# Tuning a helical minibinder against a pectinesterase inhibitor domain

The starting design was a 69-residue minibinder that laid two helices against a mostly helical target, a pectinesterase inhibitor domain-containing protein from Liliopsida.

Target sequence: MDACRPSSSLPLYLLFSFSFTFMAALGLSDDTDAISSTCNHTLYFDVCMSTLTSRPSSRRADVYGLAAISLDVGITHAKATISYTKSLSKQKGFAGGTYASVCIADCLEEYKEAVQSLRDSTGALRSGSYDTVNALVSGAMTNSDTCESAFGEKPGLQSPLTERNDYFFKLCSNSIAITNLLA

Starting binder: MRRARRRLRKQFKRQFYQLLMRAFANGADKALVREAARLVRSDKSDSSGDLARMSPSMRRRILRILRRR

Predicted starting complex, target first:
Amino acid sequence: MDACRPSSSLPLYLLFSFSFTFMAALGLSDDTDAISSTCNHTLYFDVCMSTLTSRPSSRRADVYGLAAISLDVGITHAKATISYTKSLSKQKGFAGGTYASVCIADCLEEYKEAVQSLRDSTGALRSGSYDTVNALVSGAMTNSDTCESAFGEKPGLQSPLTERNDYFFKLCSNSIAITNLLA
Amino acid sequence: MRRARRRLRKQFKRQFYQLLMRAFANGADKALVREAARLVRSDKSDSSGDLARMSPSMRRRILRILRRR
Repeated sequence: MDACRPSSSLPLYLLFSFSFTFMAALGLSDDTDAISSTCNHTLYFDVCMSTLTSRPSSRRADVYGLAAISLDVGITHAKATISYTKSLSKQKGFAGGTYASVCIADCLEEYKEAVQSLRDSTGALRSGSYDTVNALVSGAMTNSDTCESAFGEKPGLQSPLTERNDYFFKLCSNSIAITNLLA
Repeated sequence: MRRARRRLRKQFKRQFYQLLMRAFANGADKALVREAARLVRSDKSDSSGDLARMSPSMRRRILRILRRR
């Protein structure tokens, strides 16, 4: 009356192992990633994810490291925006003596100030001066605003920097939010 | 005069961004903080820093966020 005992435990092990392996593979879409957890505490989640995943070092960083990386991405973006803005000054419509050329000069000044503020904020972060990081990076947010606003003062003049200004603003906001997790 | 007004507007906006990000850190609603930030970004009013000079809608939204502290 004893049925042959097929090795059913081995198939159940394989099914359990397959299900566990399959769930582990699906767990790659699971939100256990420290980057995703940190970005949930920012105002601009998609920008935060794009920013931090662009740097391989983010995978092993703690929250302090993620704050530092986000500031460095902001500096990189601001420097790239300076270079782009300089290239615009060589195009028709931005030649010297136009209102647009004044706006270009204003934006260069603003982004140079922003770069310095973010550099100083990296030092403040290292010293645990989180209120100073907040103040400096909030100042950098006003730099992109001021650049954008200069173009809007002349009716019909379209800013060539709107997307870059908007992205920089969001980078700065996210850097402050990540820093505030340390306080 | 243009540079002076620009500097004052920047100081005003800096203070508001600091307040908004502190409110967010203290649990203010993410969508409300983003909305308030958009209003501050687009504001071209006098940069005296007086909340009474803001649009009534913008001031109410900012104050709502600050109350959640």

None of these binders was made or assayed, so every structure and binding effect here is a prediction.

Helix 1 of the binder supplied most of the interface. Its Arg2, Arg6 and Lys10 faced an acidic patch formed by the target's Asp106, Glu110, Glu113 and Glu153. Further along, Tyr17 lay against target Met141, Thr142 and Phe169 and hydrogen-bonded to Asp145, while Met21 nestled among target Leu43, Ser173, Ile176 and Ala177. From helix 2, the binder's Lys30, Val33 and Arg34 met the target loop around Leu43, and its Arg41 paired with target Asp145 and Asp166.

Each candidate was built on the running best and compared with it.

## 1. R2L, K10R and M21I

With R2L, K10R and M21I together, predicted affinity decreased. Leucine at binder position 2 gave up arginine's salt bridges to target Asp106 and Glu153. Arg10 kept the pairing with target Glu110 but not Glu113, and the branched Ile21 traded target Leu43 for Met141. The binder's Ala25 also lost touch with target Asn180. Weaker charge pairing or a poorer fit could have been responsible, but no single change could be blamed.

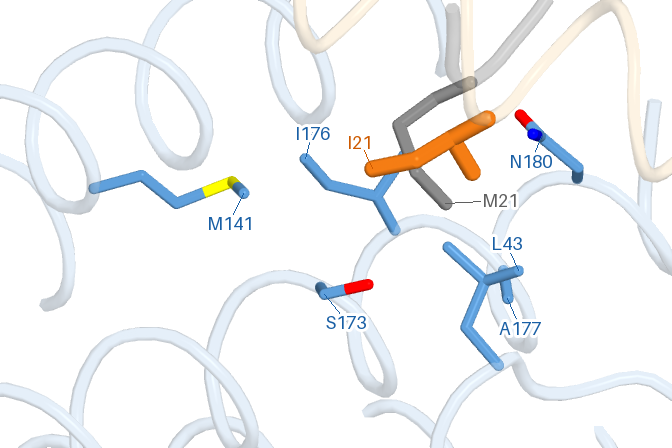
M21I beside target Leu43, Met141, Ser173, Ile176 and Ala177, with the old side chain gray, the new one orange and the target's residues blue. Here and below, any dashes link polar atoms that lie close in one sampled model; a bond that most other predictions lack is treated as absent in the text.

## 2. K10V

K10V alone lowered predicted affinity. The binder's Lys10 had rested its hydrocarbon stem on target Thr142 and Thr146 while its amine reached Glu110 and Glu113. Valine kept only the threonine contacts, and a new salt bridge from binder Arg9 to target Glu153 did not make up the difference. A short, nonpolar side chain probably suited this polar surface badly. The starting design remained the running best.

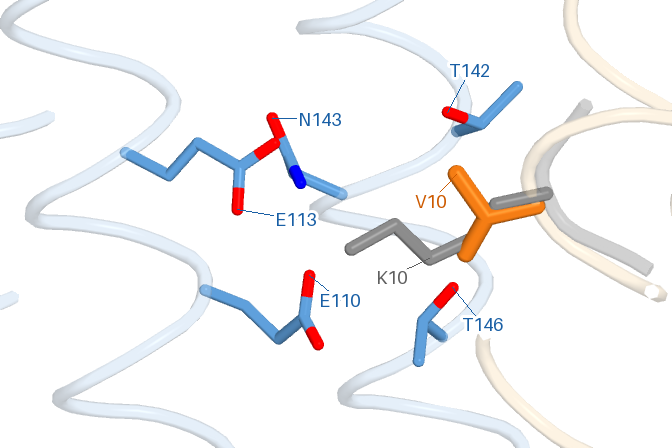
K10V with target Glu110, Glu113, Thr142 and Thr146.

## 3. R2N, R6E and Y17I

The combination of R2N, R6E and Y17I left predicted affinity about the same. On the binder, Asn2 had no lasting partner, Glu6 put a negative charge near target Glu153, and Ile17 lost the hydrogen bond to target Asp145 while still covering Met141, Thr142 and Phe169.

These looked like losses, but binder Arg3 took over the pairing with target Asp106, which may have cushioned them. The result also cautioned against blaming candidate 1 on the loss of Arg2 alone. The changes were not kept.

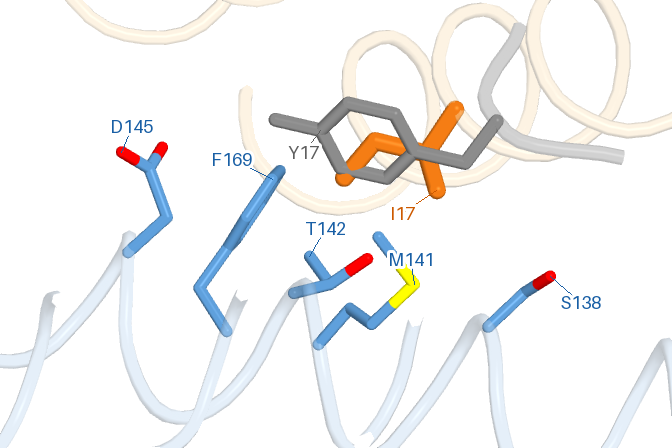
Y17I among target Ser138, Met141, Thr142, Asp145 and Phe169.

## 4. K13Q

Predicted affinity hardly moved with K13Q. The binder's Lys13 had formed a salt bridge with target Asp145, whereas glutamine only grazed that residue and Thr142. Binder Tyr17 and Arg41 already engaged the same aspartate, so the lysine's bridge may have been redundant. The running best kept Lys13.

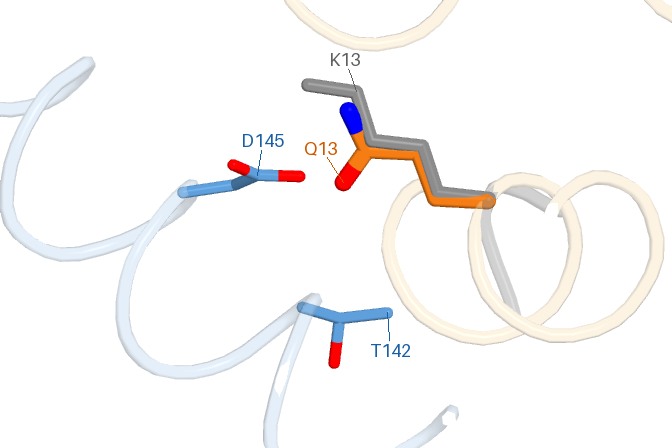
K13Q near target Thr142 and Asp145.

## 5. P56A

P56A increased predicted affinity and was carried forward. Position 56 lay in the binder's third helix, and neither proline nor alanine made a persistent contact with the target, so the contacts did not explain the gain. Alanine generally favors helices and restores the backbone NH that proline lacks, which might have helped the binder's own fold.

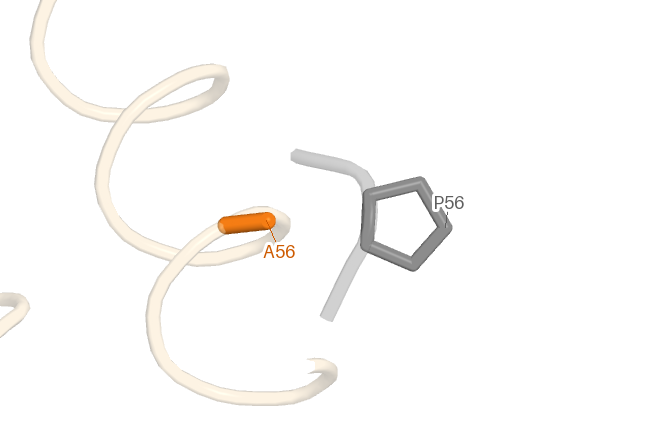
P56A, with the old binder overlaid on the new pose and no target residue near enough to be drawn.

## 6. K30P, A37L and S47P

Adding K30P, A37L and S47P raised predicted affinity, and all three entered the running best. In binder helix 2, Ala37 had only brushed target Tyr44, while the larger leucine reached the ring of Phe169. Pro30 gave up lysine's hydrogen bonds to the backbone of target Asn40 and Thr42, retaining only slight contact with Leu43. Position 47, in a binder loop, had no consistent target contact before or after. Binder Lys13 also lost its bridge to target Asp145.

Covering an aromatic ring with leucine was a plausible source of the gain, though the prolines could have helped by stiffening the backbone. Their shares could not be separated.

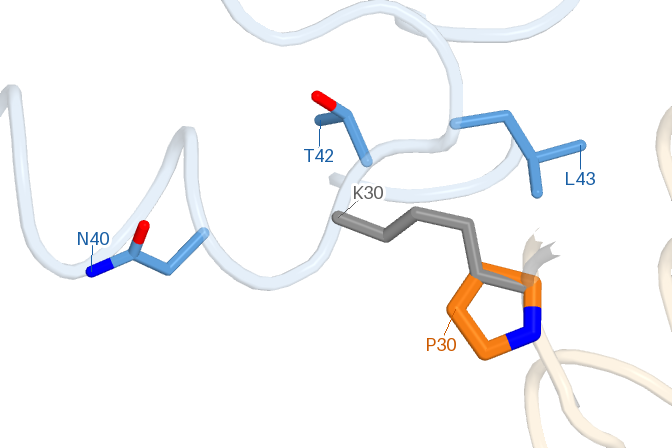
K30P beside target Asn40, Thr42 and Leu43.

## 7. K10H

K10H made no appreciable difference to predicted affinity and was set aside. Histidine gave up the salt bridges to target Glu110 and Glu113, but it hydrogen-bonded to Asn143 and the backbone of Gly139 and stayed against Thr142. Elsewhere, binder Arg2 gained contacts with target Tyr99 and Val102, while binder Arg41 lost its bridge to Asp145. Unlike valine, histidine offered replacement polar contacts, suggesting that position 10 could manage without a full positive charge.

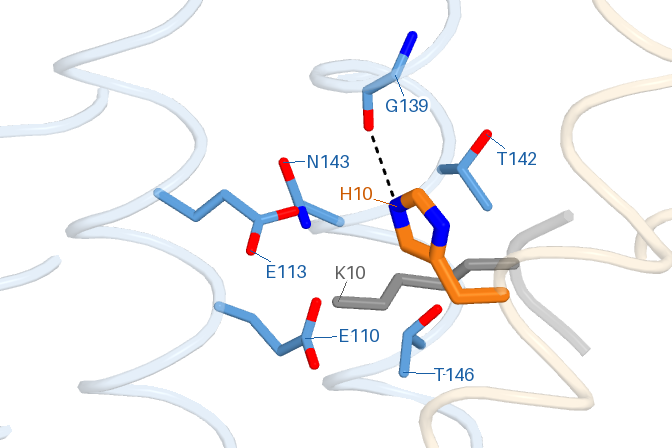
K10H with target Glu110, Glu113, Gly139, Thr142 and Asn143.

## 8. R3A, M21L and R41K

When R3A, M21L and R41K were combined, predicted affinity held roughly steady. Ala3 removed a salt bridge that the running best made to target Glu109. Leu21 touched only Ile176 of methionine's former partners. Lys41 still paired with target Asp166 and lay against Phe169, but no longer bridged to Asp145. A new pairing of binder Arg22 with target Asp131 may have offset these losses. None of the changes was retained.

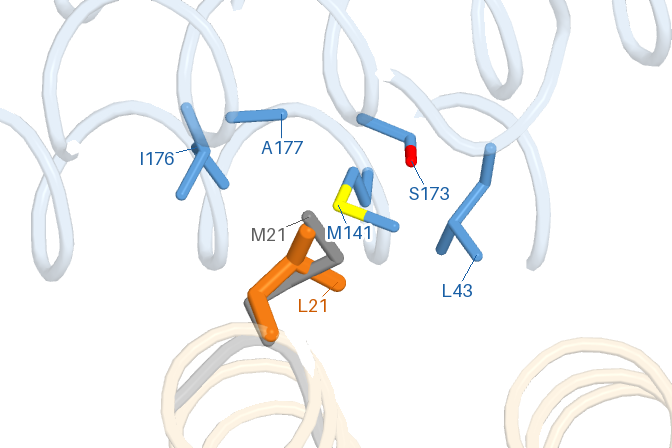
M21L among target Leu43, Met141, Ser173, Ile176 and Ala177.

## 9. P30D

P30D left predicted affinity essentially unchanged. Aspartate, like proline, made only glancing contact with target Leu43. That two such different residues fared alike suggested that binder position 30 was permissive, and that proline itself was not essential to the gain in candidate 6. Pro30 stayed in the running best.

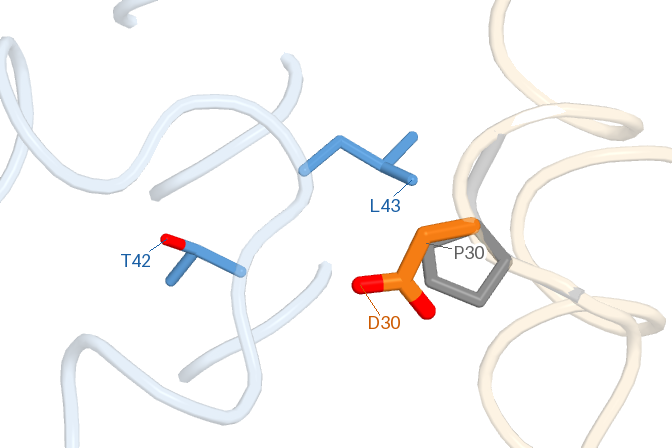
P30D next to target Thr42 and Leu43.

## 10. L37F

With L37F, predicted affinity stayed at about the same level. The binder's leucine had contacted target Phe169, and phenylalanine extended that to Leu43, Tyr44 and Met141. This hydrophobic patch evidently had room for a ring, but the wider contact brought no clear benefit, perhaps because leucine already covered the most useful part. Leu37 was kept.

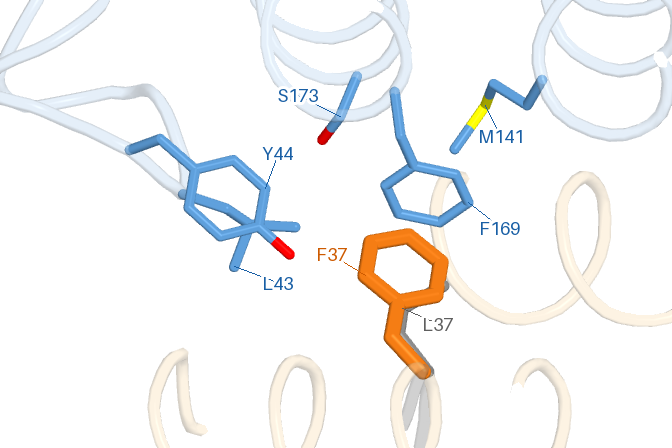
L37F against target Leu43, Tyr44, Met141 and Phe169.

## 11. R41F

R41F produced a large decrease in predicted affinity. The binder's arginine had lain along target Phe169 with its charged tip between Asp145 and Asp166. Phenylalanine kept the Phe169 contact and added Met141, but pressed a nonpolar ring against Asp145 and paired with neither acid. Covering a carboxylate without offering it a hydrogen bond is usually costly, and that likely mattered here.

Helix 1 of the binder was affected too. Although Lys13 regained its bridge to target Asp145, Arg2 lost its bridge to Asp106, and Lys10 lay less snugly against Glu110 and Thr142. The change was discarded.

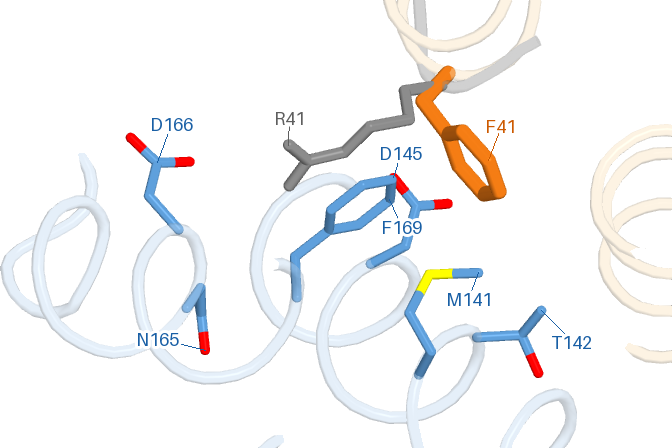
R41F with target Met141, Asp145, Asp166 and Phe169.

## 12. M21L

On its own, M21L had little effect on predicted affinity and was not adopted. As in candidate 8, leucine kept target Ile176 but lost Leu43, Ser173 and Ala177, while binder Arg22 paired with target Asp131. Either methionine's broader reach was worth little or the new salt bridge compensated for it.

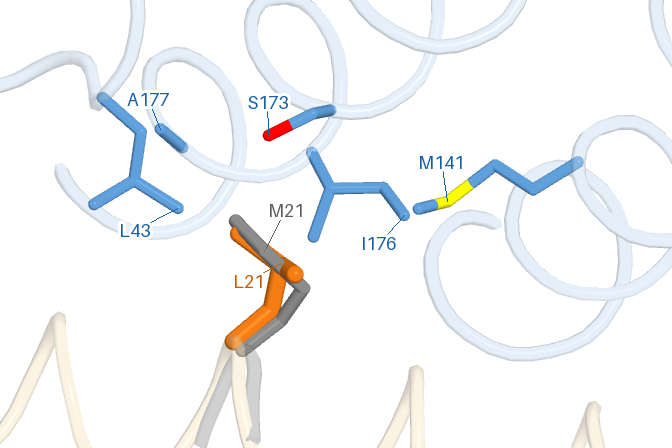
M21L as a lone change, with target Leu43, Ser173, Ile176 and Ala177.

## 13. R22Y

Predicted affinity was much the same after R22Y. In the running best, binder Arg22 only skimmed target Asp131, whereas tyrosine hydrogen-bonded to it and leaned on Asn134. These contacts lay at the rim of the interface, where competition from water may have limited their value. The arginine remained.

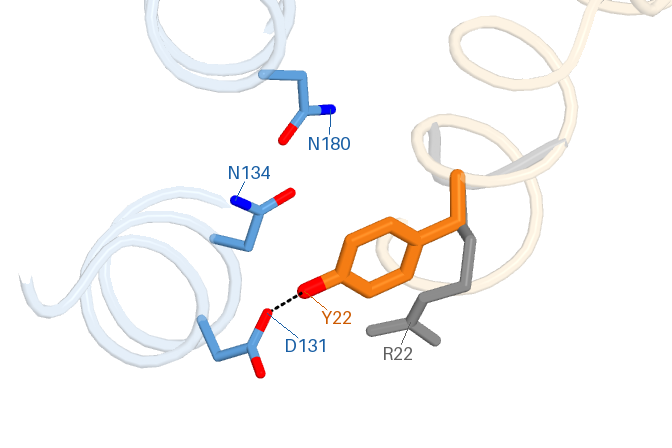
R22Y beside target Asp131 and Asn134.

## 14. K10Q

K10Q neither increased nor decreased predicted affinity appreciably, and it was not carried forward. Glutamine preserved the contacts with target Thr142 and Thr146 and replaced lysine's salt bridges with hydrogen bonds to Glu110 and Thr146. Binder Arg22 again paired with target Asp131. Together with histidine and valine, this pointed to hydrogen bonding as the useful property at position 10, although valine had been tried on an earlier running best.

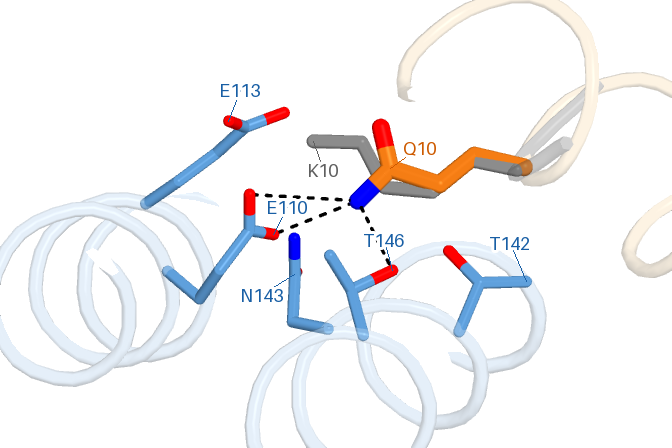
K10Q with target Glu110, Glu113, Thr142 and Thr146.

## 15. R6K, M21Q and R41Q

Taken together, R6K, M21Q and R41Q gave about the same predicted affinity, so the running best stood. Lys6 reproduced the salt bridges that arginine had been making to target Asp106, Glu109 and Glu110. Gln21 lost target Leu43 and Ala177 but stayed against Ile176 and hydrogen-bonded to Ser173.

Gln41 formed no salt bridges, yet it hydrogen-bonded to target Asp145 and remained on Phe169. At least in this combination, binder position 41 tolerated a neutral side chain, suggesting that phenylalanine's problem had been its bulky, nonpolar ring more than the missing charge.

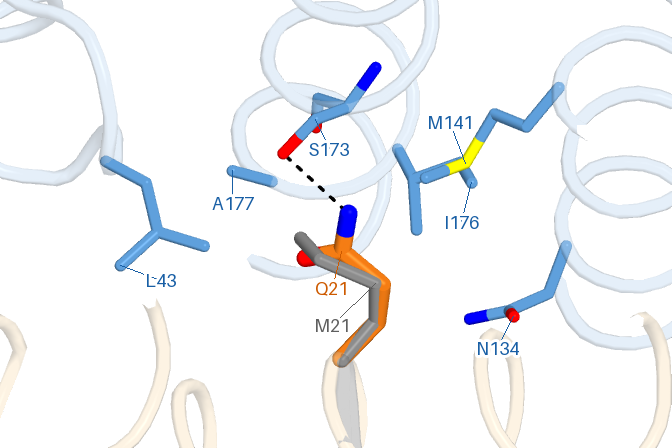
M21Q among target Leu43, Ser173, Ile176 and Ala177.

## The best design and what the target favors

The best design overall was candidate 6, carrying K30P, A37L, S47P and P56A. Its predicted affinity was far higher than that of the starting design, and its interface was modelled with confidence.

Final binder: MRRARRRLRKQFKRQFYQLLMRAFANGADPALVREALRLVRSDKSDPSGDLARMSASMRRRILRILRRR

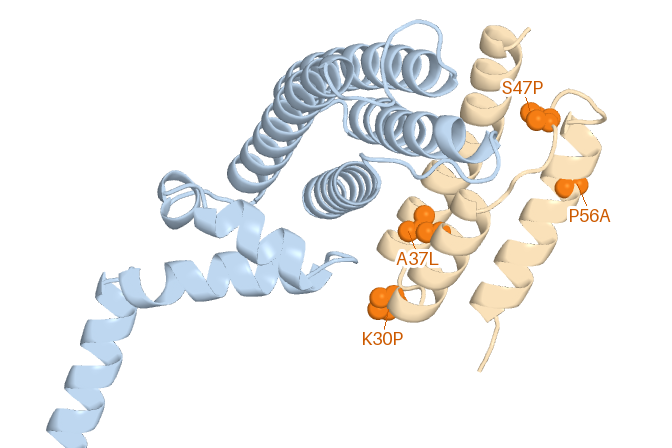
The whole final complex, with the target pale blue, the binder pale orange and the side chains that differ from the start shown as orange spheres.

The predictions favor a binder that covers the target's hydrophobic surface around Leu43, Met141, Phe169 and Ile176. Binder Tyr17, Met21, Phe24, Val33 and Leu37 did that job. Position 37 accepted leucine or phenylalanine, and position 21 accepted leucine or, alongside other changes, glutamine. Extra contact at positions 22 and 37 brought no clear return, while alanine was preferred over proline at position 56, away from the interface.

Around that core, the modelled target prefers basic or hydrogen-bonding partners for its acids. Binder arginines at positions 2, 3 and 6 served target Asp106, Glu109, Glu110 and Glu153, apparently with some redundancy. Position 10 did well with lysine, histidine or glutamine. Position 41 was best served by a long, polar side chain able to lie on target Phe169 and reach Asp145 or Asp166, whether arginine or, in combinations, lysine or glutamine. The predictions argue against purely nonpolar residues at these last two binder positions: valine at 10 and, above all, phenylalanine at 41.